# A helical minibinder against centromere protein X-like

The target, centromere protein X-like from Pteriomorphia (possibly a single domain of it): MTEEYGALFKKKTIQCMLQSFFKDEKTKMTSEAIHLSRELIGLFITEAIMRSCKEAEKDSTTTVSIEHLEKILPQLLLDF

The starting design, an 84-residue minibinder: LSEEFVKVLARAAIRALNRVIFGPGAKEPEVSEETFEDFVKDVKKYLKSPTMKAALKGRGPSRKERKKAARKVKKLLQEAEANN

Structure prediction before any mutation:
């Protein structure tokens, strides 16, 4: 069984999110744009979790917290 | 993982997508509460998915793959806006 990377993110949810970014009803959100955005979101979330886990290791813990996530987010956002 | 953690992560993902499209210094995106809550539900599912578990045990996407995906999204959505 093969799962697509963005299948868990509903197309309607991503479409609504993208539409809010532009606030222009004339901007068209193609299926390709929605699919690529879902893929990017998945990649970002995966990297965020991986970096947060690495940060937790610095505190000698396997429990990832909001503090760990917030610590890595500024650099992560710059890397995208 | 707590509900607050998921919400912080979800908001960060929304900001990242917006930044990819509009570049550094993009304005804070305005996403309706309904859309945000629906997205949070999907993020929760993704965090528990076999895809996420496999990524945590193996190697995640490379830096090259991340940048390629970001460039594709930026190009496509900027072309859509320009054609509007």

The site was a broad, mostly hydrophobic surface. Binder helix 1 ran from target I66 and L69, past F44 and I45, to F21 and F22. Helix 2 lay against target F9, K10 and M17, helix 3 reached target Y5 and I49, and helix 4 followed target A33, L36 and L40.

The structures described here, and every judgment about binding drawn from them, were computed rather than measured. Each candidate was compared with the working design, meaning the best one up to that point.

## Around target F21, L36 and M17

The first candidate carried N18→Q and F22→L in binder helix 1, and it ranked about level with the start. The glutamine touched target F21 as the asparagine had, and the leucine still met target F21 and F22. A backbone hydrogen bond from binder E30 to target S20 disappeared. Neither substitution was kept.

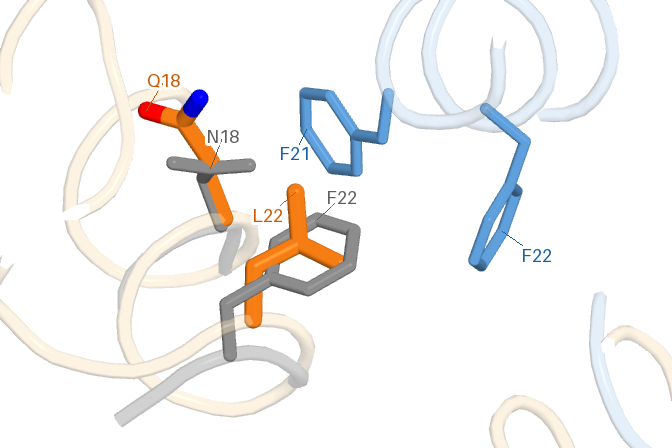
Binder N18→Q and F22→L beside target F21 and F22, with old side chains gray, new ones orange and target residues blue. Only one of the repeated predictions is pictured each time, with dashes for its possible hydrogen bonds; only those that persist from model to model count as bonds in the text.

In helix 4, V73→I with L77→I left predicted binding essentially unchanged. Binder position 73 stayed against target L36 and L40, apparently with room for an extra methyl group, while position 77 switched from target A33 to F22. The starting sequence remained the working design.

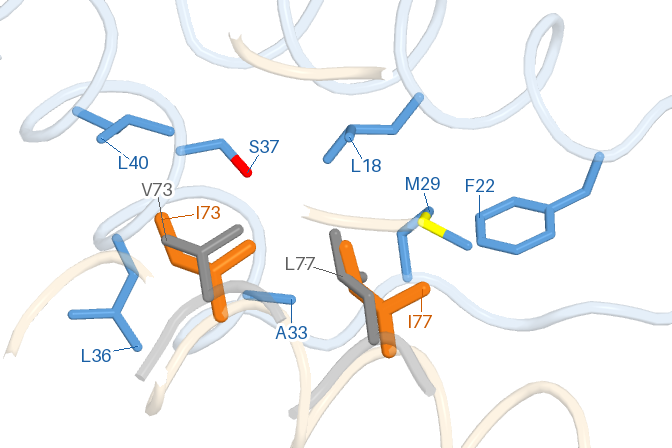
Binder V73→I and L77→I among target F22, A33, L36 and L40.

T35→I in helix 2 came with A69→V in helix 4, and predicted binding was stronger. Isoleucine kept threonine's contacts with target C16 and M17 while offering them a wholly nonpolar side chain. Valine settled against target L40 and L43, which alanine had only grazed. Either change could have improved hydrophobic burial, and both passed into the working design.

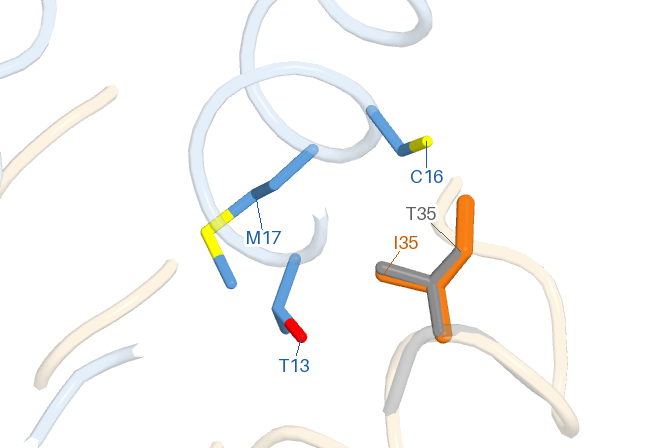
Binder T35→I next to target T13, C16 and M17.

## Along the target's central helix

The pair L9→W and R66→F ranked lower. Tryptophan gave up target I45 for A48 and S52, and nearby binder F5 lost target I49 and L69, suggesting that the large ring crowded its neighbor. Phenylalanine at binder position 66 gained target L40, L43 and F44 but lost arginine's hydrogen bond to the target D79 backbone.

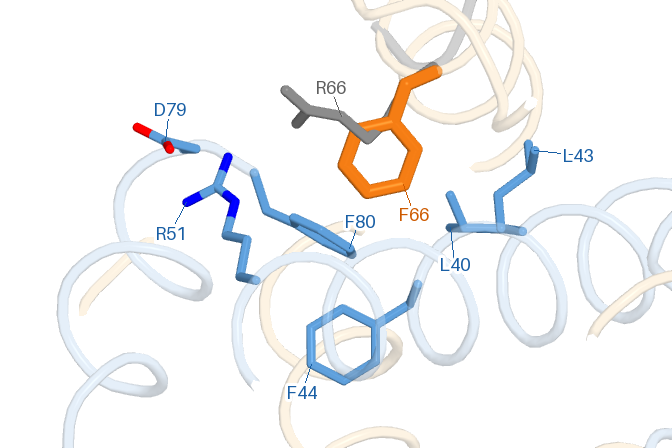
Binder R66→F with target L40, L43, F44, D79 and F80.

D42→F and L47→N, both in helix 2, were computed to be unfavorable together. Binder D42 had formed a salt bridge with target K10 and a hydrogen bond to its backbone. Phenylalanine exchanged these for contacts with target Y5, I41 and I45. Asparagine stayed beside target I49, putting an amide against a hydrocarbon side chain. Either the lost bonds or that mismatch could have been responsible.

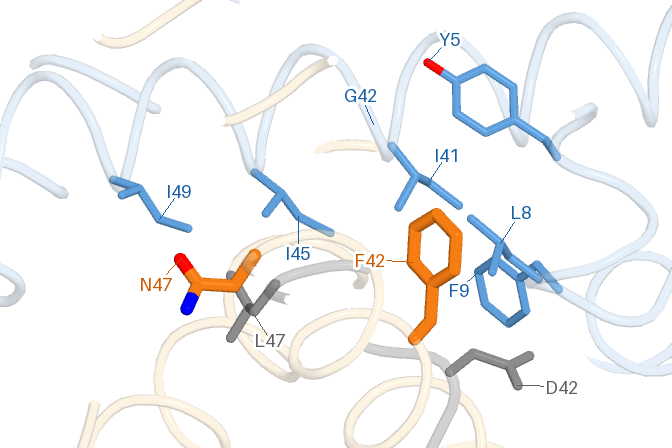
Binder D42→F and L47→N near target Y5, F9, I45 and I49.

With A13→L and N18→F in helix 1, predicted binding was weaker. Leucine added target I41 to alanine's partners, F44 and I45, and position 18 stayed on target F21. However, binder L17 lost target S37 and I41, and binder L9 lost target I49. The larger residue at position 13 may have taken space from side chains that already fitted.

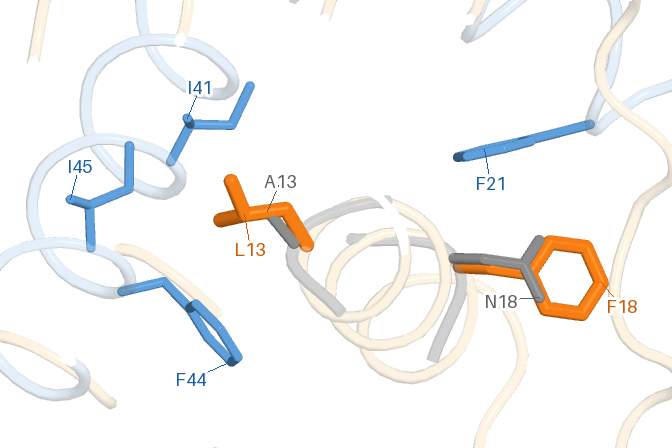
Binder A13→L and N18→F against target F21, I41, F44 and I45.

## The binder's first loop and helix 4

Combining E30→K in the loop with K67→R in helix 4 made no real difference to the ranking, and neither was retained. Binder position 30 held target S20 through its backbone, so that hydrogen bond survived the charge reversal. Binder K67 had bonded to the target D79 backbone, whereas arginine found no lasting partner.

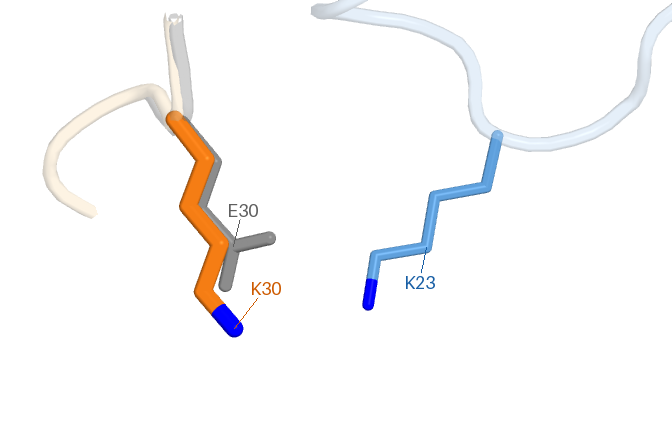
Binder E30→K near target K23.

A candidate pairing F22→L with V73→F ranked below the working design. The leucine kept target F22 but this time lost F21. The phenylalanine added target A33 and S37 to L36 and L40, while binder V20, K72 and L77 lost target L40, L36 and L18, respectively. Isoleucine had been tolerated at position 73, so a ring may have exceeded the available space.

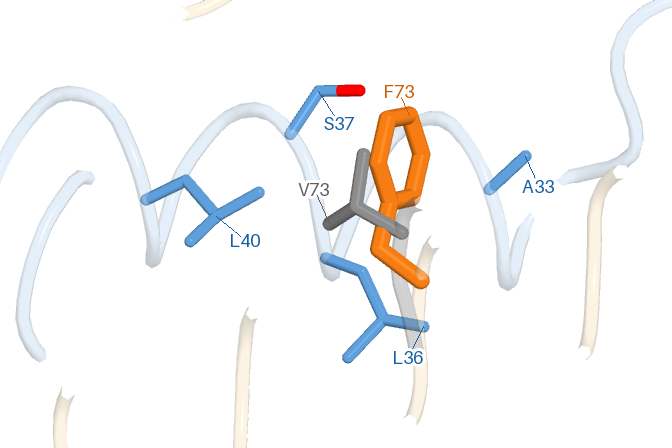
Binder V73→F among target A33, L36, S37 and L40.

## Helix 2 and the polar rim

V8→M, V31→F and D42→Q were computed to be roughly neutral as a set and were not carried forward. In helix 1, methionine extended beyond target L69 to I66, E70 and L73, while loop position 31 remained marginal. Glutamine lost the salt bridge to target K10 but kept the bond to its backbone and added one to target T13, which may have compensated.

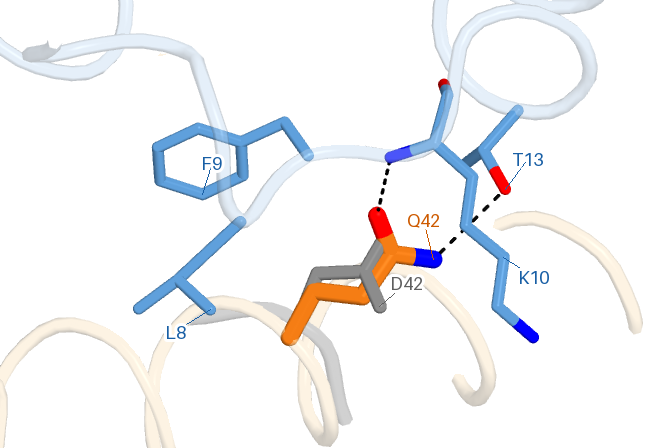
Binder D42→Q beside target L8, F9, K10 and T13.

Predicted binding also held steady with N18→R, R19→L and Y46→E. Binder position 18 again rested on target F21. Leucine touched target L77 in place of arginine's hydrogen bond to that backbone. Binder Y46 had lain against target Y5, F9, G42 and I45 and bonded to G42 and T46. Glutamate kept target F9 and bonded instead to the G6 and L8 backbones, perhaps an even trade. The working design stayed as it was.

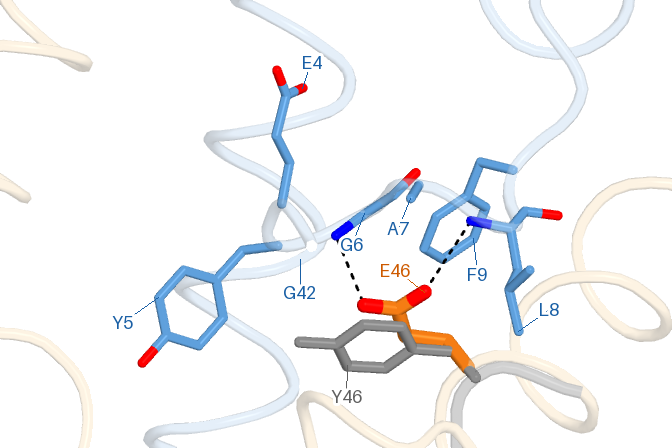
Binder Y46→E with target Y5, G6, L8, F9 and G42.

When R19→L was joined by F39→K and R66→K, the candidate ranked lower. Binder F39 had sat among target F9, I14, M17 and I41, and lysine retained only F9. Binder D42 also lost its salt bridge to target K10. Leucine behaved as before, and binder K66 gained a salt bridge with target E47. Replacing the ring at position 39 with a charge seemed the likeliest cost, though it was not tested alone.

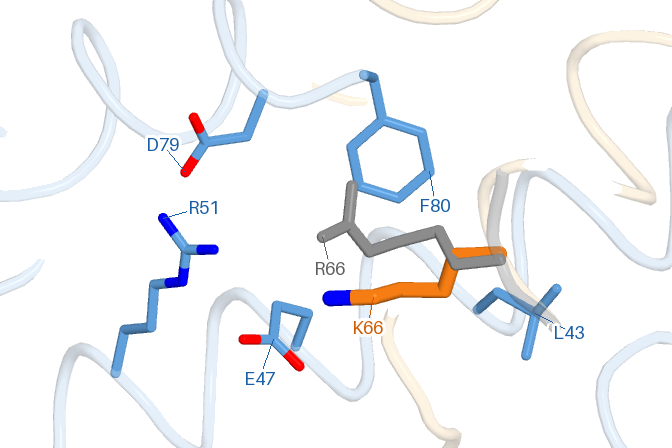
Binder R66→K near target L43, E47, R51 and F80.

F5→L, D42→F and G60→I together weakened predicted binding. The smaller leucine kept target V64, S65, I66 and L69 but no longer reached I49. Phenylalanine at position 42 touched target F9 and K10, again without aspartate's polar bonds. In the loop, isoleucine made firmer contact with target M50 than glycine had, apparently too little to offset these losses.

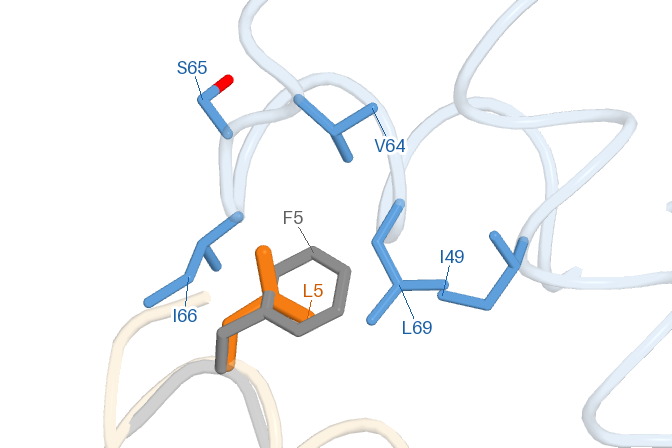
Binder F5→L among target I49, V64, S65, I66 and L69.

The candidate with R19→F and D38→E ranked alongside the working design and did not replace it. Phenylalanine leaned on target L77, giving up arginine's hydrogen bond there and its contact with target L78. Glutamate formed a salt bridge with target K10, which the shorter aspartate had scarcely reached. Such bridges often add little at a rim, where water competes for both charges.

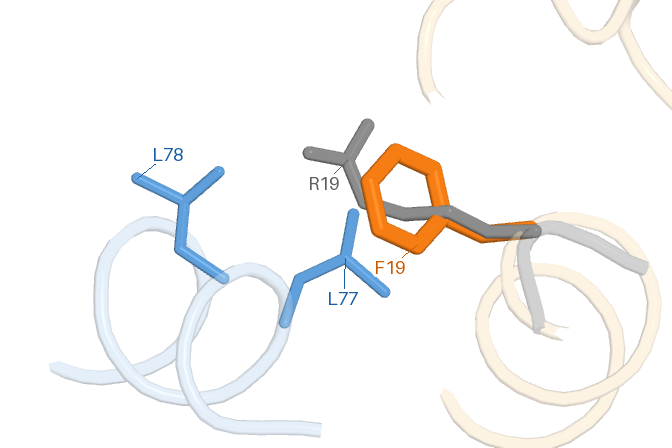
Binder R19→F beside target L77 and L78.

## The hydrophobic faces of helices 1 and 2

In helix 1, the combination of L9→V, A13→Y and I14→W was computed to be unfavorable. Valine exchanged target I49 for F44, tyrosine left target I45 and reached L40 and I41, and tryptophan added target L18 and I41. Meanwhile binder A16 lost target F44, and binder L17 lost target L18 and S37. As with A13→L, added bulk seemed to displace L17.

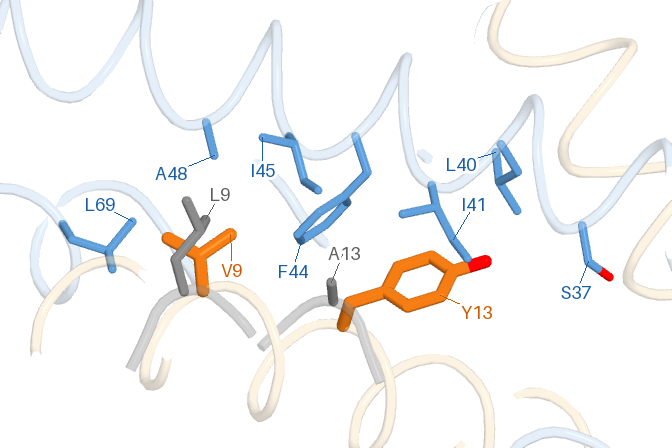
Binder L9→V and A13→Y against target L40, I41, F44, I45 and L69.

A12→L, Y46→F and K72→E came next, and predicted binding was far stronger. Leucine kept alanine's contacts with target F44 and L73 and extended to L69, which binder V8 relinquished, plausibly filling a hydrophobic gap. Phenylalanine preserved the ring's contacts with target Y5, F9, G42 and I45 without tyrosine's hydrogen bonds. In helix 4, glutamate largely withdrew from target L36. Elsewhere, binder L56 gained target M50 and binder V69 gained target T2. All three substitutions entered the working design.

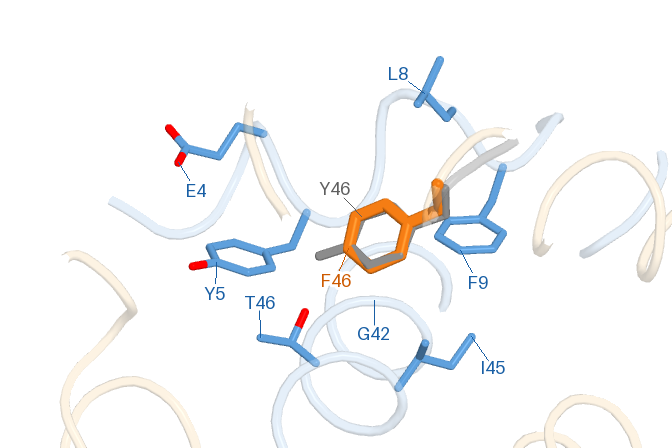
Binder Y46→F with target Y5, F9, G42, I45 and T46.

Against this working design, V8→L, L12→A and E30→K ranked far lower. Binder L8 spread from target I66 to L69, E70 and L73, while alanine at position 12 lost target L69. Position 30 kept its backbone bond to target S20. Because E30→K and a larger residue at position 8 had been tolerated earlier, the loss of L12 was the most plausible cause.

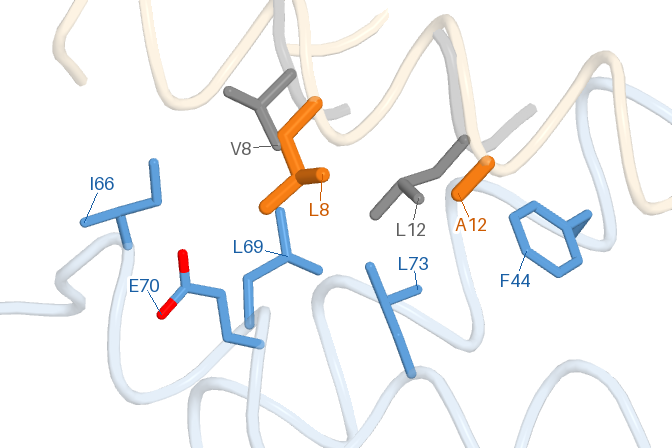
Binder V8→L and L12→A near target F44, I66, L69, E70 and L73.

F5→D with L77→Q made predicted binding much weaker. Binder F5 had contacted target I49, V64, S65, I66 and L69, of which aspartate kept only I66. In helix 4, binder L77 had contacted target L18, F22, M29 and A33, of which glutamine kept only F22. Both substitutions put polar groups at largely nonpolar patches, and their shares of the cost could not be separated.

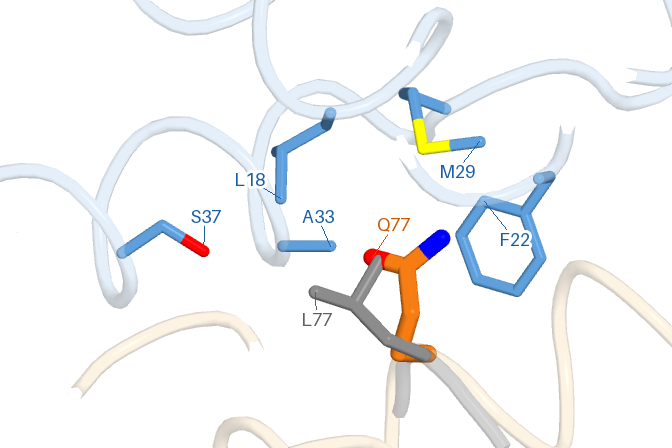
Binder L77→Q among target L18, F22, M29 and A33.

Restoring two original residues through L12→A and F46→Y was computed to be strongly unfavorable. Tyrosine recovered its hydrogen bonds to target T46 and the G42 backbone, while alanine again lost target L69. Binder E72 was still present, so it could hardly explain the earlier gain by itself. The result pointed once more to L12, although a contribution from F46 remained possible.

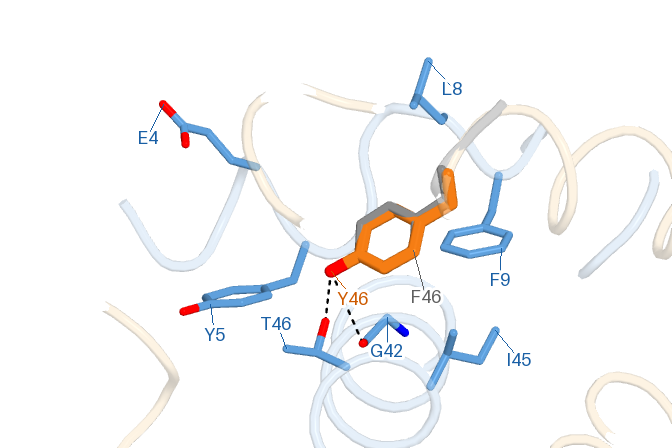
Binder F46→Y with target Y5, L8, F9, G42, I45 and T46.

The candidate carrying V31→G and F39→E ranked far below the working design. Glycine gave up valine's faint contacts and may have loosened the loop. Glutamate kept target F9 and bonded to T13 but left I14, M17 and I41, while binder I14 and L17 both lost target F21. Like lysine, it appeared poorly suited to this hydrophobic pocket.

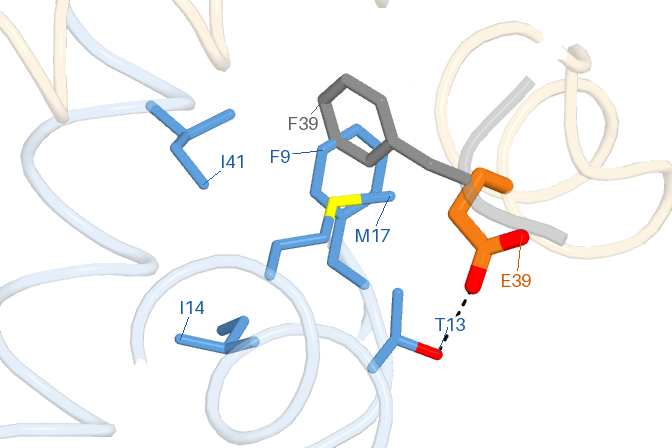
Binder F39→E among target F9, T13, I14, M17 and I41.

## The interface as a whole

The best design carried T35→I, A69→V, A12→L, Y46→F and K72→E. It ranked far higher than the start, and its interface was predicted with confidence.

Its sequence: LSEEFVKVLARLAIRALNRVIFGPGAKEPEVSEEIFEDFVKDVKKFLKSPTMKAALKGRGPSRKERKKVAREVKKLLQEAEANN

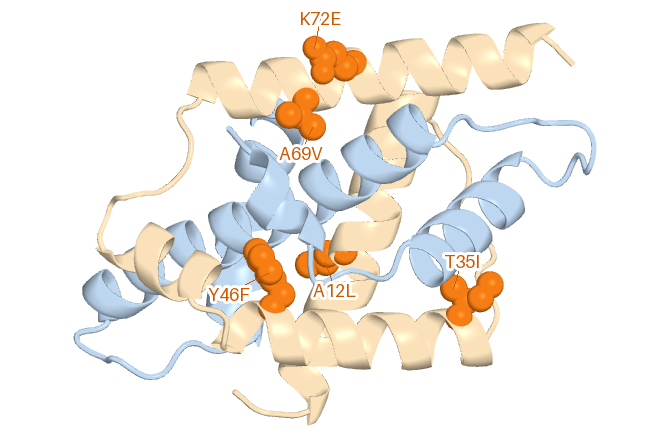
The final complex, with the target pale blue, the binder pale orange and side chains that differ from the start as orange spheres.

Since substitutions always came in groups, the preferences at single positions were inferences. The predictions favored nonpolar side chains sized to the target's hydrophobic patches, most clearly leucine at binder position 12, against target F44, L69 and L73, and phenylalanine at binder position 39, against target F9, I14, M17 and I41. They also favored keeping binder F5 and L77, and adding I35 and V69 as a pair. Binder position 46 accommodated a ring without a hydroxyl.

At the rim, the predictions favored a side chain at binder position 42 that could hydrogen-bond to the target K10 backbone, as aspartate and glutamine did. Binder positions 18, 19 and 30 were more permissive.

The changes to avoid, according to the predictions, were charged or polar residues at binder positions 5, 39 and 77, phenylalanine at 42, extra bulk at 13, and large rings at 9 and 73. Bigger side chains often made new contacts in candidates that still ranked lower, and they seemed to help only where there was space left to fill.